Target, a GIY-YIG domain-containing protein from Pseudomonadota: MRQGWVYIMASGRSGTLYTGVTSDLIRRVWQHREGMLEGFTKRYNCKRLVWYEGPAQIEAAISREKAIKAWQRAWKLRAIEAMNPDWDDLWPGLFGDGMSPEAWLATHFPEAGRD

Starting design, a 94-residue helical minibinder: SKLKRLARILRRLVGKMDSELAQISFFMLYAIFEADIERRARKYPHLRKLARRYKRRARAIGYEFLAAEPGEIAEVLEKLISLAEEYIRAVEAQ

Structure prediction before any mutation:
Amino acid sequence: MRQGWVYIMASGRSGTLYTGVTSDLIRRVWQHREGMLEGFTKRYNCKRLVWYEGPAQIEAAISREKAIKAWQRAWKLRAIEAMNPDWDDLWPGLFGDGMSPEAWLATHFPEAGRD
Amino acid sequence: SKLKRLARILRRLVGKMDSELAQISFFMLYAIFEADIERRARKYPHLRKLARRYKRRARAIGYEFLAAEPGEIAEVLEKLISLAEEYIRAVEAQ
């Protein structure tokens, strides 16, 4: 199954918002954070991942993204604050933020602990 | 440091990684590297020029990563590992 995520980038708490859809959330958000995608998020410094939804079927994610883009700003803010009341950057948590490098590696490459 | 430990572990494993593990490792190393650069530049103003230099170089490798084929990802990761190792030596020499 092809997977998709819908996500919202922000320039900061209650800042400028960008809604997107992707088949690879970690990679796409990294591109936004690094300013490696030309366009809105680079221009308006929307580099913090503040909300996401998925995985889902990619076609459903695309339809969902279109719906969310049509939301009033207040509705987007409510959704963000319901999931992420402190407007934390959620990107590091996608791959085990807070784990030691050793623990993270053990999860992804069990042979690493053997050296 | 967290960066030093991660760079050391990844150096040992990079030659054995498939492309999926190399990709995830790249994102992890890039994030920890940038965080370390920014933290030191904030805490030690005399490191700001060095920090800008290494941030610029890491970003160039990030563009290589975007252009890389799956079979090239481990090679690009190795470049980022080497840059992190060089950075660590440079900050420890200050």

The target site includes a hydrophobic stretch formed by Ile26, Trp30, Met36, Trp91, Phe95, Pro101, Trp104, Leu105 and Phe109, along with the charged Asp24, Arg27, Glu34, Lys42, Glu102 and Asp115. The binder meets it with helices 1, 2 and 3. All structures and outcomes here are computed predictions, and none comes from an assay. Each candidate is built on and compared with the current lead, initially the starting design.

Q: Does Gly62Ala + Tyr63Asp reduce the binder's predicted affinity for the target?

A: Yes, predicted affinity falls sharply. In the lead's helix 3, Gly62 grazes target Trp30 and Met36, while Tyr63 rests against that methionine. The candidate has no reliable bound structure. An added methyl group may crowd a close approach, or aspartate may suit the hydrophobic neighbour poorly. Neither edit is kept.

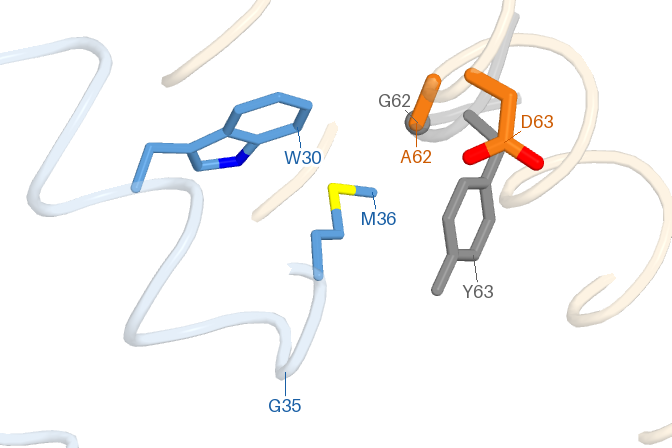
Gly62Ala + Tyr63Asp near target Trp30, Gly35 and Met36, with old side chains gray, new ones orange and target residues blue. Throughout, dashed lines are the polar contacts of just the one model drawn; the text follows the consensus of the predictions, so the two can differ.

Q: Does the Phe26Trp + Tyr30Asp candidate represent an improvement in modelled binding?

A: No, a large regression is predicted. Both original helix 2 rings lie against target Trp30, and binder Tyr30 also hydrogen-bonds to target Glu34. The candidate cannot be placed with confidence. Aspartate would remove a ring and bring negative charge toward that glutamate, though the bulkier tryptophan may also contribute.

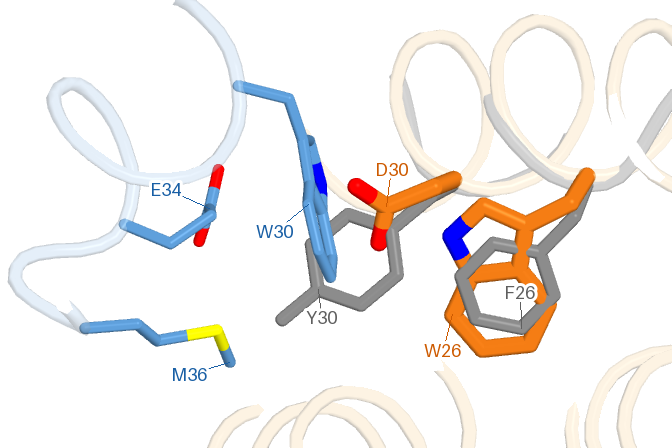
Phe26Trp + Tyr30Asp, laid onto the lead's pose, with target Trp30, Glu34 and Met36.

Q: Will Ser25Val + Phe27Lys let the modelled binder engage the target more strongly?

A: No, it is expected to engage less strongly. In binder helix 2, Ser25 only brushes target Trp104, whereas Phe27 nestles among target Ile26, Arg27, Trp30 and Trp91. No dependable arrangement emerges for the candidate. A lysine in such hydrophobic surroundings, next to an arginine, is a plausible cause, but it is not tested alone.

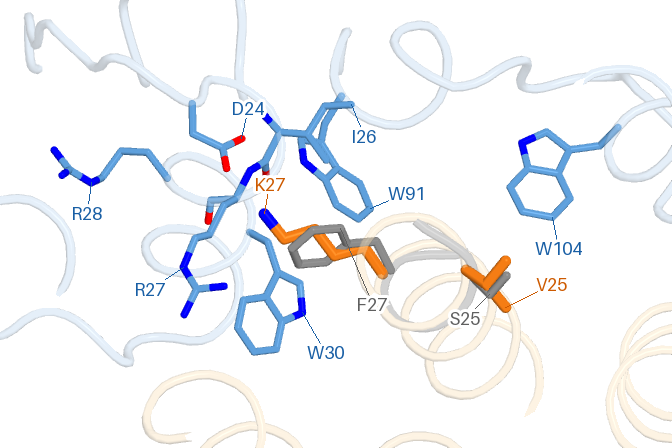
Ser25Val + Phe27Lys, overlaid on the lead's pose, with target residues including Ile26, Arg27, Trp30, Trp91 and Trp104.

Q: With Leu6Tyr + Phe27Thr, is the binder predicted to become less sticky toward the target?

A: Yes, much less sticky in the prediction. Binder Leu6, on helix 1, just reaches target Pro101, and Phe27 is again replaced by a polar residue. With the new geometry uncertain, one reading is that threonine covers target Trp30 and Trp91 poorly. Tyrosine could also be too large for position 6.

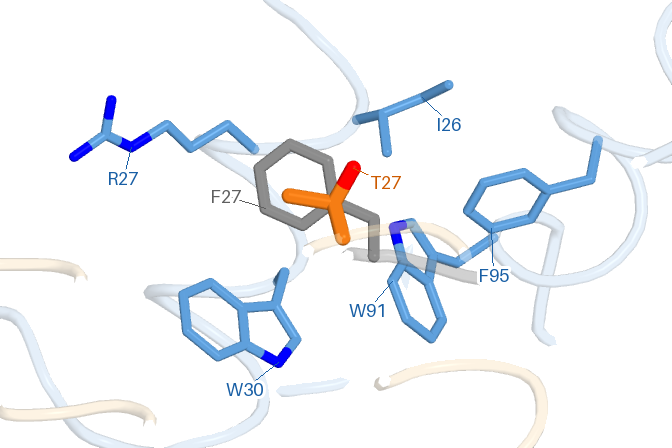
Phe27Thr with target Ile26, Arg27, Trp30, Trp91 and Phe95.

Q: Which better describes Tyr30Asn + Glu34Asn: a stronger predicted binder than the current lead, or a weaker one?

A: A far weaker one, as modelled. The binder's Glu34, on helix 2, sits near the target's own Glu34, so a neutral replacement should ease repulsion. However, asparagine at binder position 30 lacks the ring that lies against target Trp30. That loss may outweigh any relief, although no trustworthy structure shows it. The starting design remains the lead.

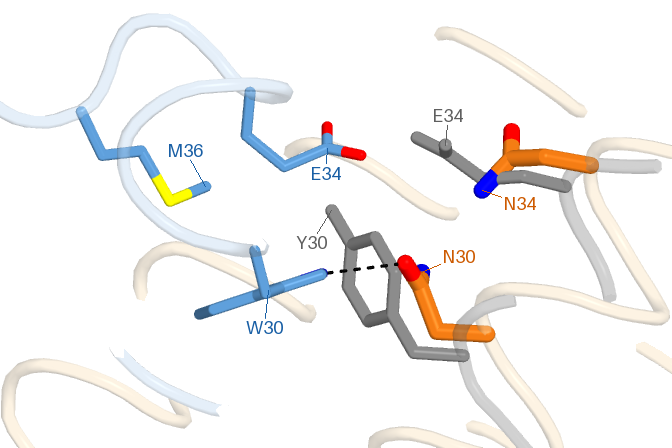
Tyr30Asn + Glu34Asn with target Trp30, Glu34 and Met36.

Q: Does Gln23Lys + Phe27Ile reduce the binder's computed affinity for the target?

A: No, computed affinity rises greatly. On helix 2, Gln23 hydrogen-bonds to target Arg27; Lys23 instead forms a salt bridge with target Asp24 and lies along Ile26 and Arg27. Lysine offers both a charged tip and a hydrocarbon stem, which seems to suit this mixed patch. Binder Ile27 has less reach than phenylalanine but retains target Trp30 and Trp91. Elsewhere, binder Lys2 gains a salt bridge with target Glu102, while binder Ala31 loses target Trp91. Neither edit can be credited alone, and both enter the new lead.

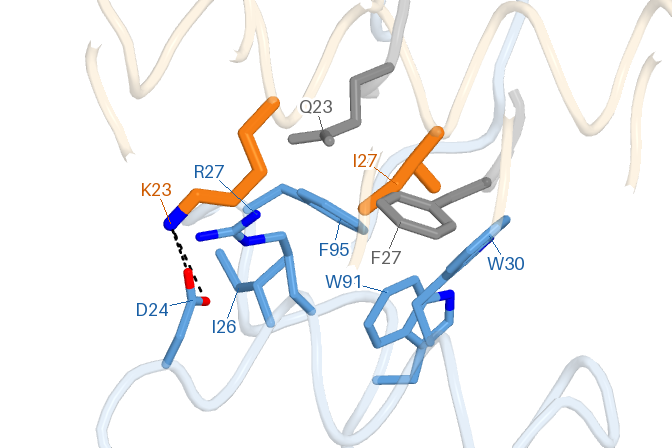
Gln23Lys + Phe27Ile with target Asp24, Ile26, Arg27, Trp30, Trp91 and Phe95.

Q: Does Ile27Leu + Leu66Thr represent an improvement in predicted binding?

A: No, a predicted regression. Binder Leu27 keeps target Trp30 but exchanges Trp91 for Phe95. On helix 3, Thr66 holds target Trp30 and Gln31 but gives up leucine's contacts with Arg27 and Met36. The salt bridge to target Glu102 passes from binder Lys2 to Arg5. Altered branching at 27 or added polarity at 66 could be responsible, and both edits are dropped.

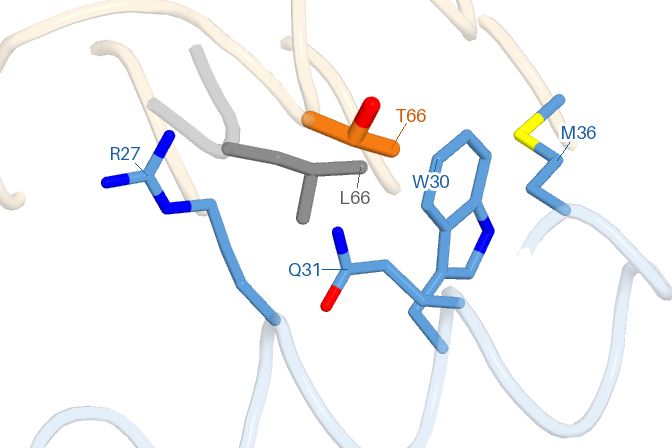
Leu66Thr with target Arg27, Trp30, Gln31 and Met36.

Q: Will Ser25Tyr + Tyr63Met let the binder engage more strongly in the model?

A: No, modelled engagement is weaker. Binder Tyr25 settles against target Trp104 and Leu105, where serine makes little contact, and Met63 still meets target Met36. Meanwhile, binder Lys2, Ile9 and Ile73 lose target Glu102, Ala112 and Arg27, respectively. The new ring may nudge the binder, gaining local contact at a cost elsewhere. The lead stands.

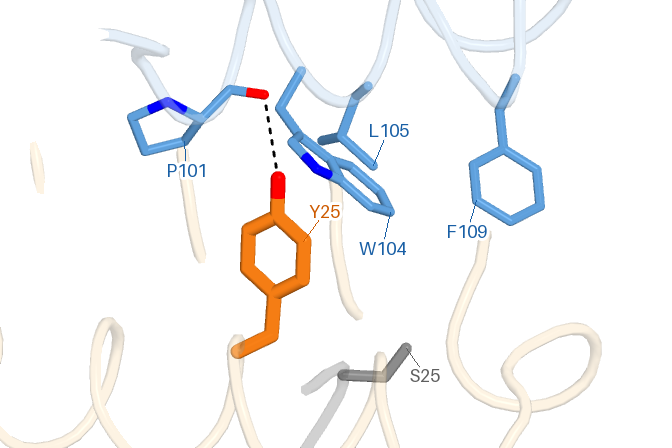
Ser25Tyr with target Pro101, Trp104, Leu105 and Phe109.

Q: With Arg5Met + Ala68Leu, is the binder expected to become less sticky?

A: Yes, it is expected to be far less sticky. In the lead, Arg5 on helix 1 touches target Asp115, and the backbone of loop residue Ala68 hydrogen-bonds to target Arg27. The candidate's placement is unresolved. Losing positive charge beside the aspartate could matter, as could a larger side chain disturbing the loop.

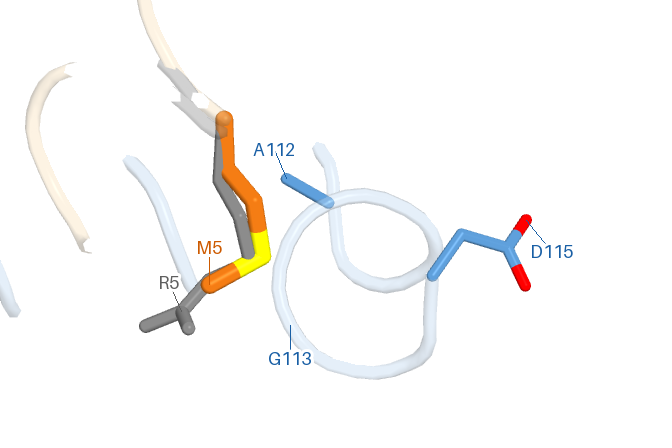
Arg5Met with target Ala112, Gly113 and Asp115.

Q: Is Leu13His + Tyr63Lys predicted to be a stronger binder than the current lead, or a weaker one?

A: Neither; predicted binding is about equivalent. On helix 1, His13 preserves leucine's contact with target Phe109. Binder Lys63 only skims target Met36, but binder Tyr30 now reaches that residue, and binder Leu21 picks up target His108. A ring at 63 thus appears dispensable in this setting. The lead is unchanged.

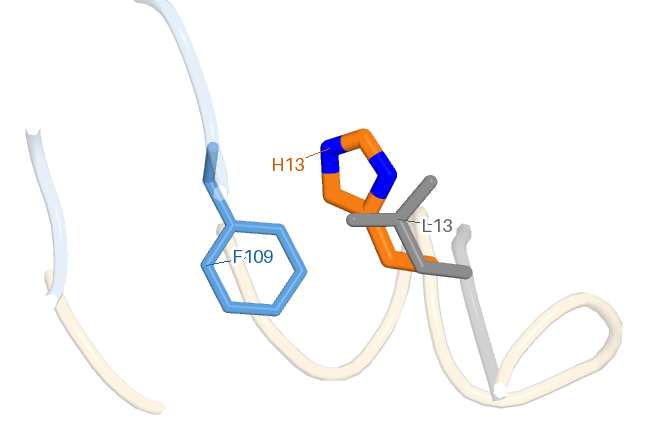
Leu13His with target Phe109.

Q: Does Ser25Met + Arg59Glu reduce the binder's predicted affinity?

A: No, predicted affinity seems steady. Binder Met25 spreads across target Pro101, Trp104 and Leu105. On helix 3, Glu59 stays against target Met36 but lacks arginine's hydrogen bonds to the backbone of target Glu34 and Gly35, and also its like-charge approach to target Lys42. Gains and losses may cancel. Neither edit is carried forward.

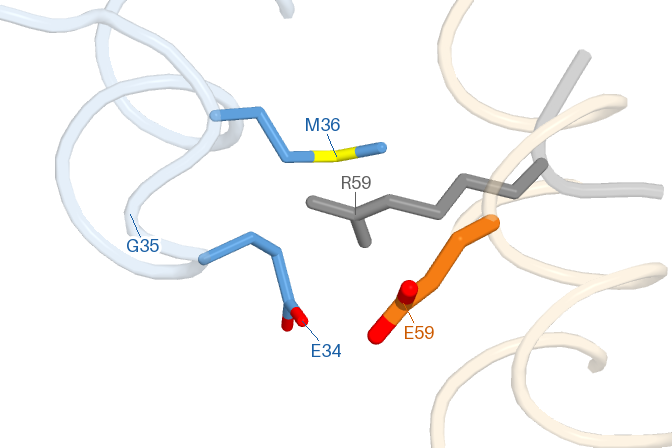
Arg59Glu with target Glu34, Gly35 and Met36.

Q: Does Leu13Glu + Ile24Asn represent an improvement in computed binding?

A: No, the computation shows a severe regression. The lead's Leu13 leans on target Phe109, and its Ile24, on helix 2, fits against target Phe95 and Trp104. No convincing complex is obtained after the edits. Both put strongly polar groups against aromatic surfaces, where shedding water probably brings little in return.

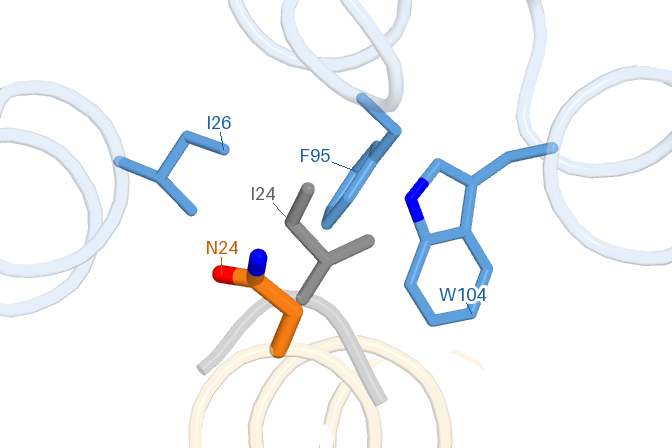
Ile24Asn with target Ile26, Phe95 and Trp104.

Q: Will Lys23Asp + Gly62Met let the modelled binder engage more strongly?

A: No, it is predicted to engage far less strongly. Aspartate at binder position 23 would turn the salt bridge with target Asp24 into a meeting of like charges. Methionine at 62 adds bulk beside target Trp30 and Met36, echoing the earlier alanine. Either could explain the result, and the structure is too uncertain to decide.

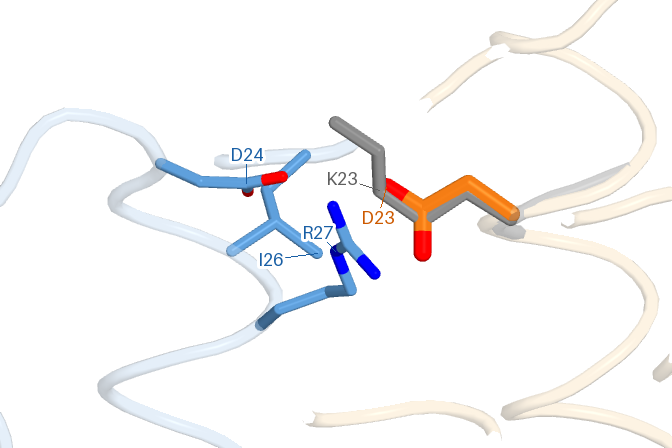
Lys23Asp, laid onto the lead's pose, with target Asp24, Ile26 and Arg27.

Q: With Ser25Trp + Phe65Met, does the binder become less sticky in the prediction?

A: Yes, predicted stickiness drops steeply. Binder Phe65, on helix 3, sets its ring against target Arg27 and Trp30, and its backbone hydrogen-bonds to that arginine. The candidate finds no well-defined fit. Flexible methionine may replace the flat ring poorly, or tryptophan may be too bulky for position 25, near target Trp104.

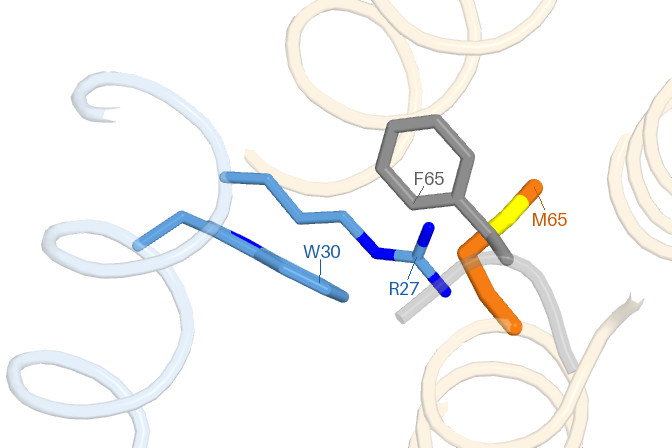
Phe65Met with target Arg27 and Trp30.

Q: Which better describes Ile24Phe + Tyr30Val: a stronger modelled binder than the current lead, or a weaker one?

A: A much weaker one, by prediction. The lead's Ile24 meets target Phe95 and Trp104, and its Tyr30 meets target Trp30. Both replacements are hydrophobic, yet no reliable complex results. Shape may therefore matter: phenylalanine could overfill one space, or valine underfill the other.

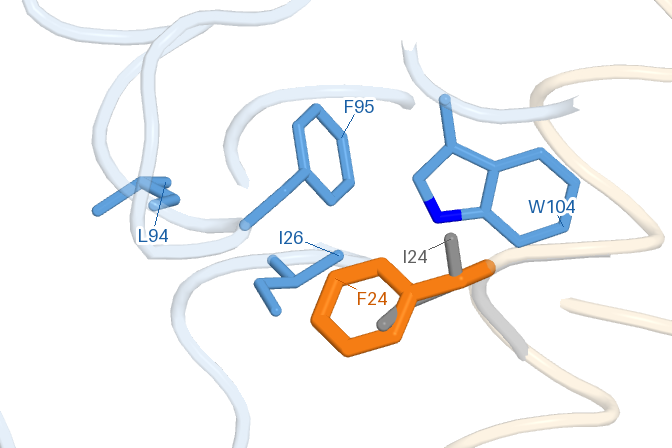
Ile24Phe, overlaid on the lead's pose, with target Ile26, Leu94, Phe95 and Trp104.

Q: Does Arg8Tyr + Phe26Ile reduce the binder's expected affinity?

A: Yes, expected affinity decreases greatly. Binder Arg8, on helix 1, has no consistent partner on the target, whereas Phe26 presses against target Trp30. Losing that ring is the likelier cause, but the edits come together and the candidate's contacts cannot be established.

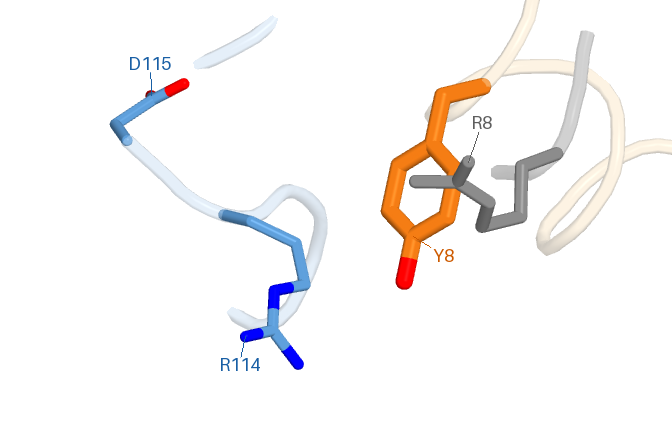
Arg8Tyr with target Arg114 and Asp115.

Q: Does Leu6Ala + Glu34Lys represent an improvement in predicted binding?

A: Yes, a predicted improvement. Binder Lys34 forms a salt bridge with target Glu34, replacing repulsion with attraction. Binder Ala6, like leucine, only brushes target Leu105. Binder Leu10 now rests on that residue, while binder Ile73 loses target Arg27. Charge reversal is the most direct explanation, although the smaller residue at 6 may help helix 1 settle. This candidate becomes the current lead.

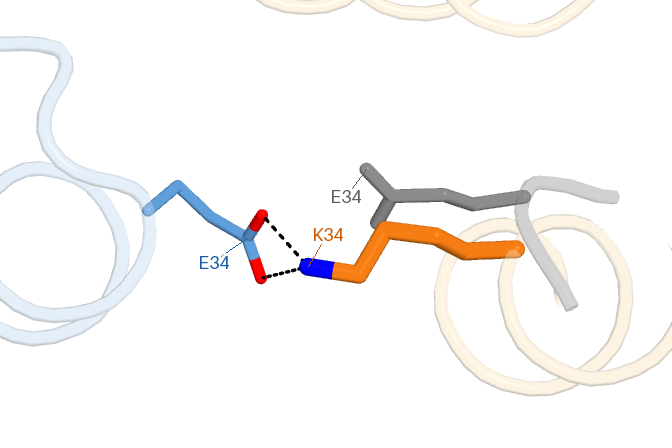
Binder Glu34Lys with target Glu34.

Q: Will Lys16Ser + Leu66Val let the binder engage more strongly in the model?

A: No, it is modelled to engage about as strongly. Binder position 16, on helix 1, makes no lasting target contact either way. Val66 retains target Trp30 and Gln31 and loses Arg27 and Met36, just as threonine does. Those losses alone therefore seem unlikely to explain the earlier threonine candidate's decline. The edits are not adopted.

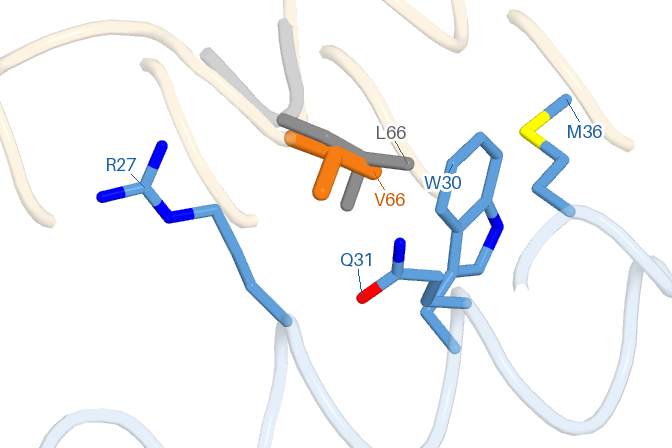
Leu66Val with target Arg27, Trp30, Gln31 and Met36.

Q: With Lys16Leu + Arg59Lys, is the binder predicted to become less sticky?

A: No, about equally sticky in the prediction. Binder Leu16 finds no regular target partner. Lys59 keeps target Met36 but loses the hydrogen bonds to the backbone of target Glu34 and Gly35. Together with the glutamate candidate, this suggests that those bonds are not essential. The lead stays in place.

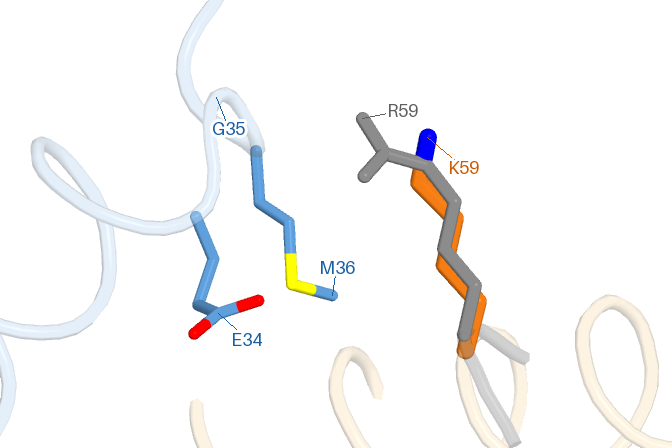
Arg59Lys with target Glu34, Gly35 and Met36.

The best design overall carries Leu6Ala + Gln23Lys + Phe27Ile + Glu34Lys. It is predicted to bind far better than the start, with a confidently modelled interface.

Final sequence: SKLKRAARILRRLVGKMDSELAKISFIMLYAIFKADIERRARKYPHLRKLARRYKRRARAIGYEFLAAEPGEIAEVLEKLISLAEEYIRAVEAQ

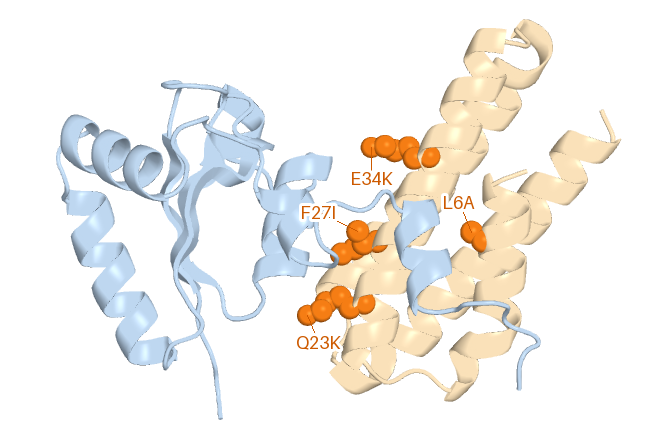
The whole final complex, with the target pale blue, the binder pale orange and side chains that differ from the start as orange spheres.

For this target, the predictions favor a closely fitted hydrophobic face supported by complementary charges. Because edits come in pairs, preferences at single positions remain inferences. Binder helix 2 carries much of the interface: aromatic Phe26 and Tyr30 meet target Trp30, while Ile24, Ile27 and Met28 together cover target Trp91, Phe95 and Trp104. Lysines at binder positions 23 and 34 pair with target Asp24 and Glu34. Helix 3 supplies the Phe65 ring against target Arg27 and Trp30, with leucine or valine at 66, and helix 1 covers target Phe109 with Ile9, Leu10 and Leu13.

Binder positions 13, 16, 59 and 63 appear to allow some variation, though candidates with an acid at 13 or 63 fare badly. The predictions favor keeping glycine at 62 and alanine at 68. They disfavor large rings at 24 or 25, polar residues at 24 or 27, loss of the rings at 26, 30 or 65, and negative charge facing target Asp24 or Glu34.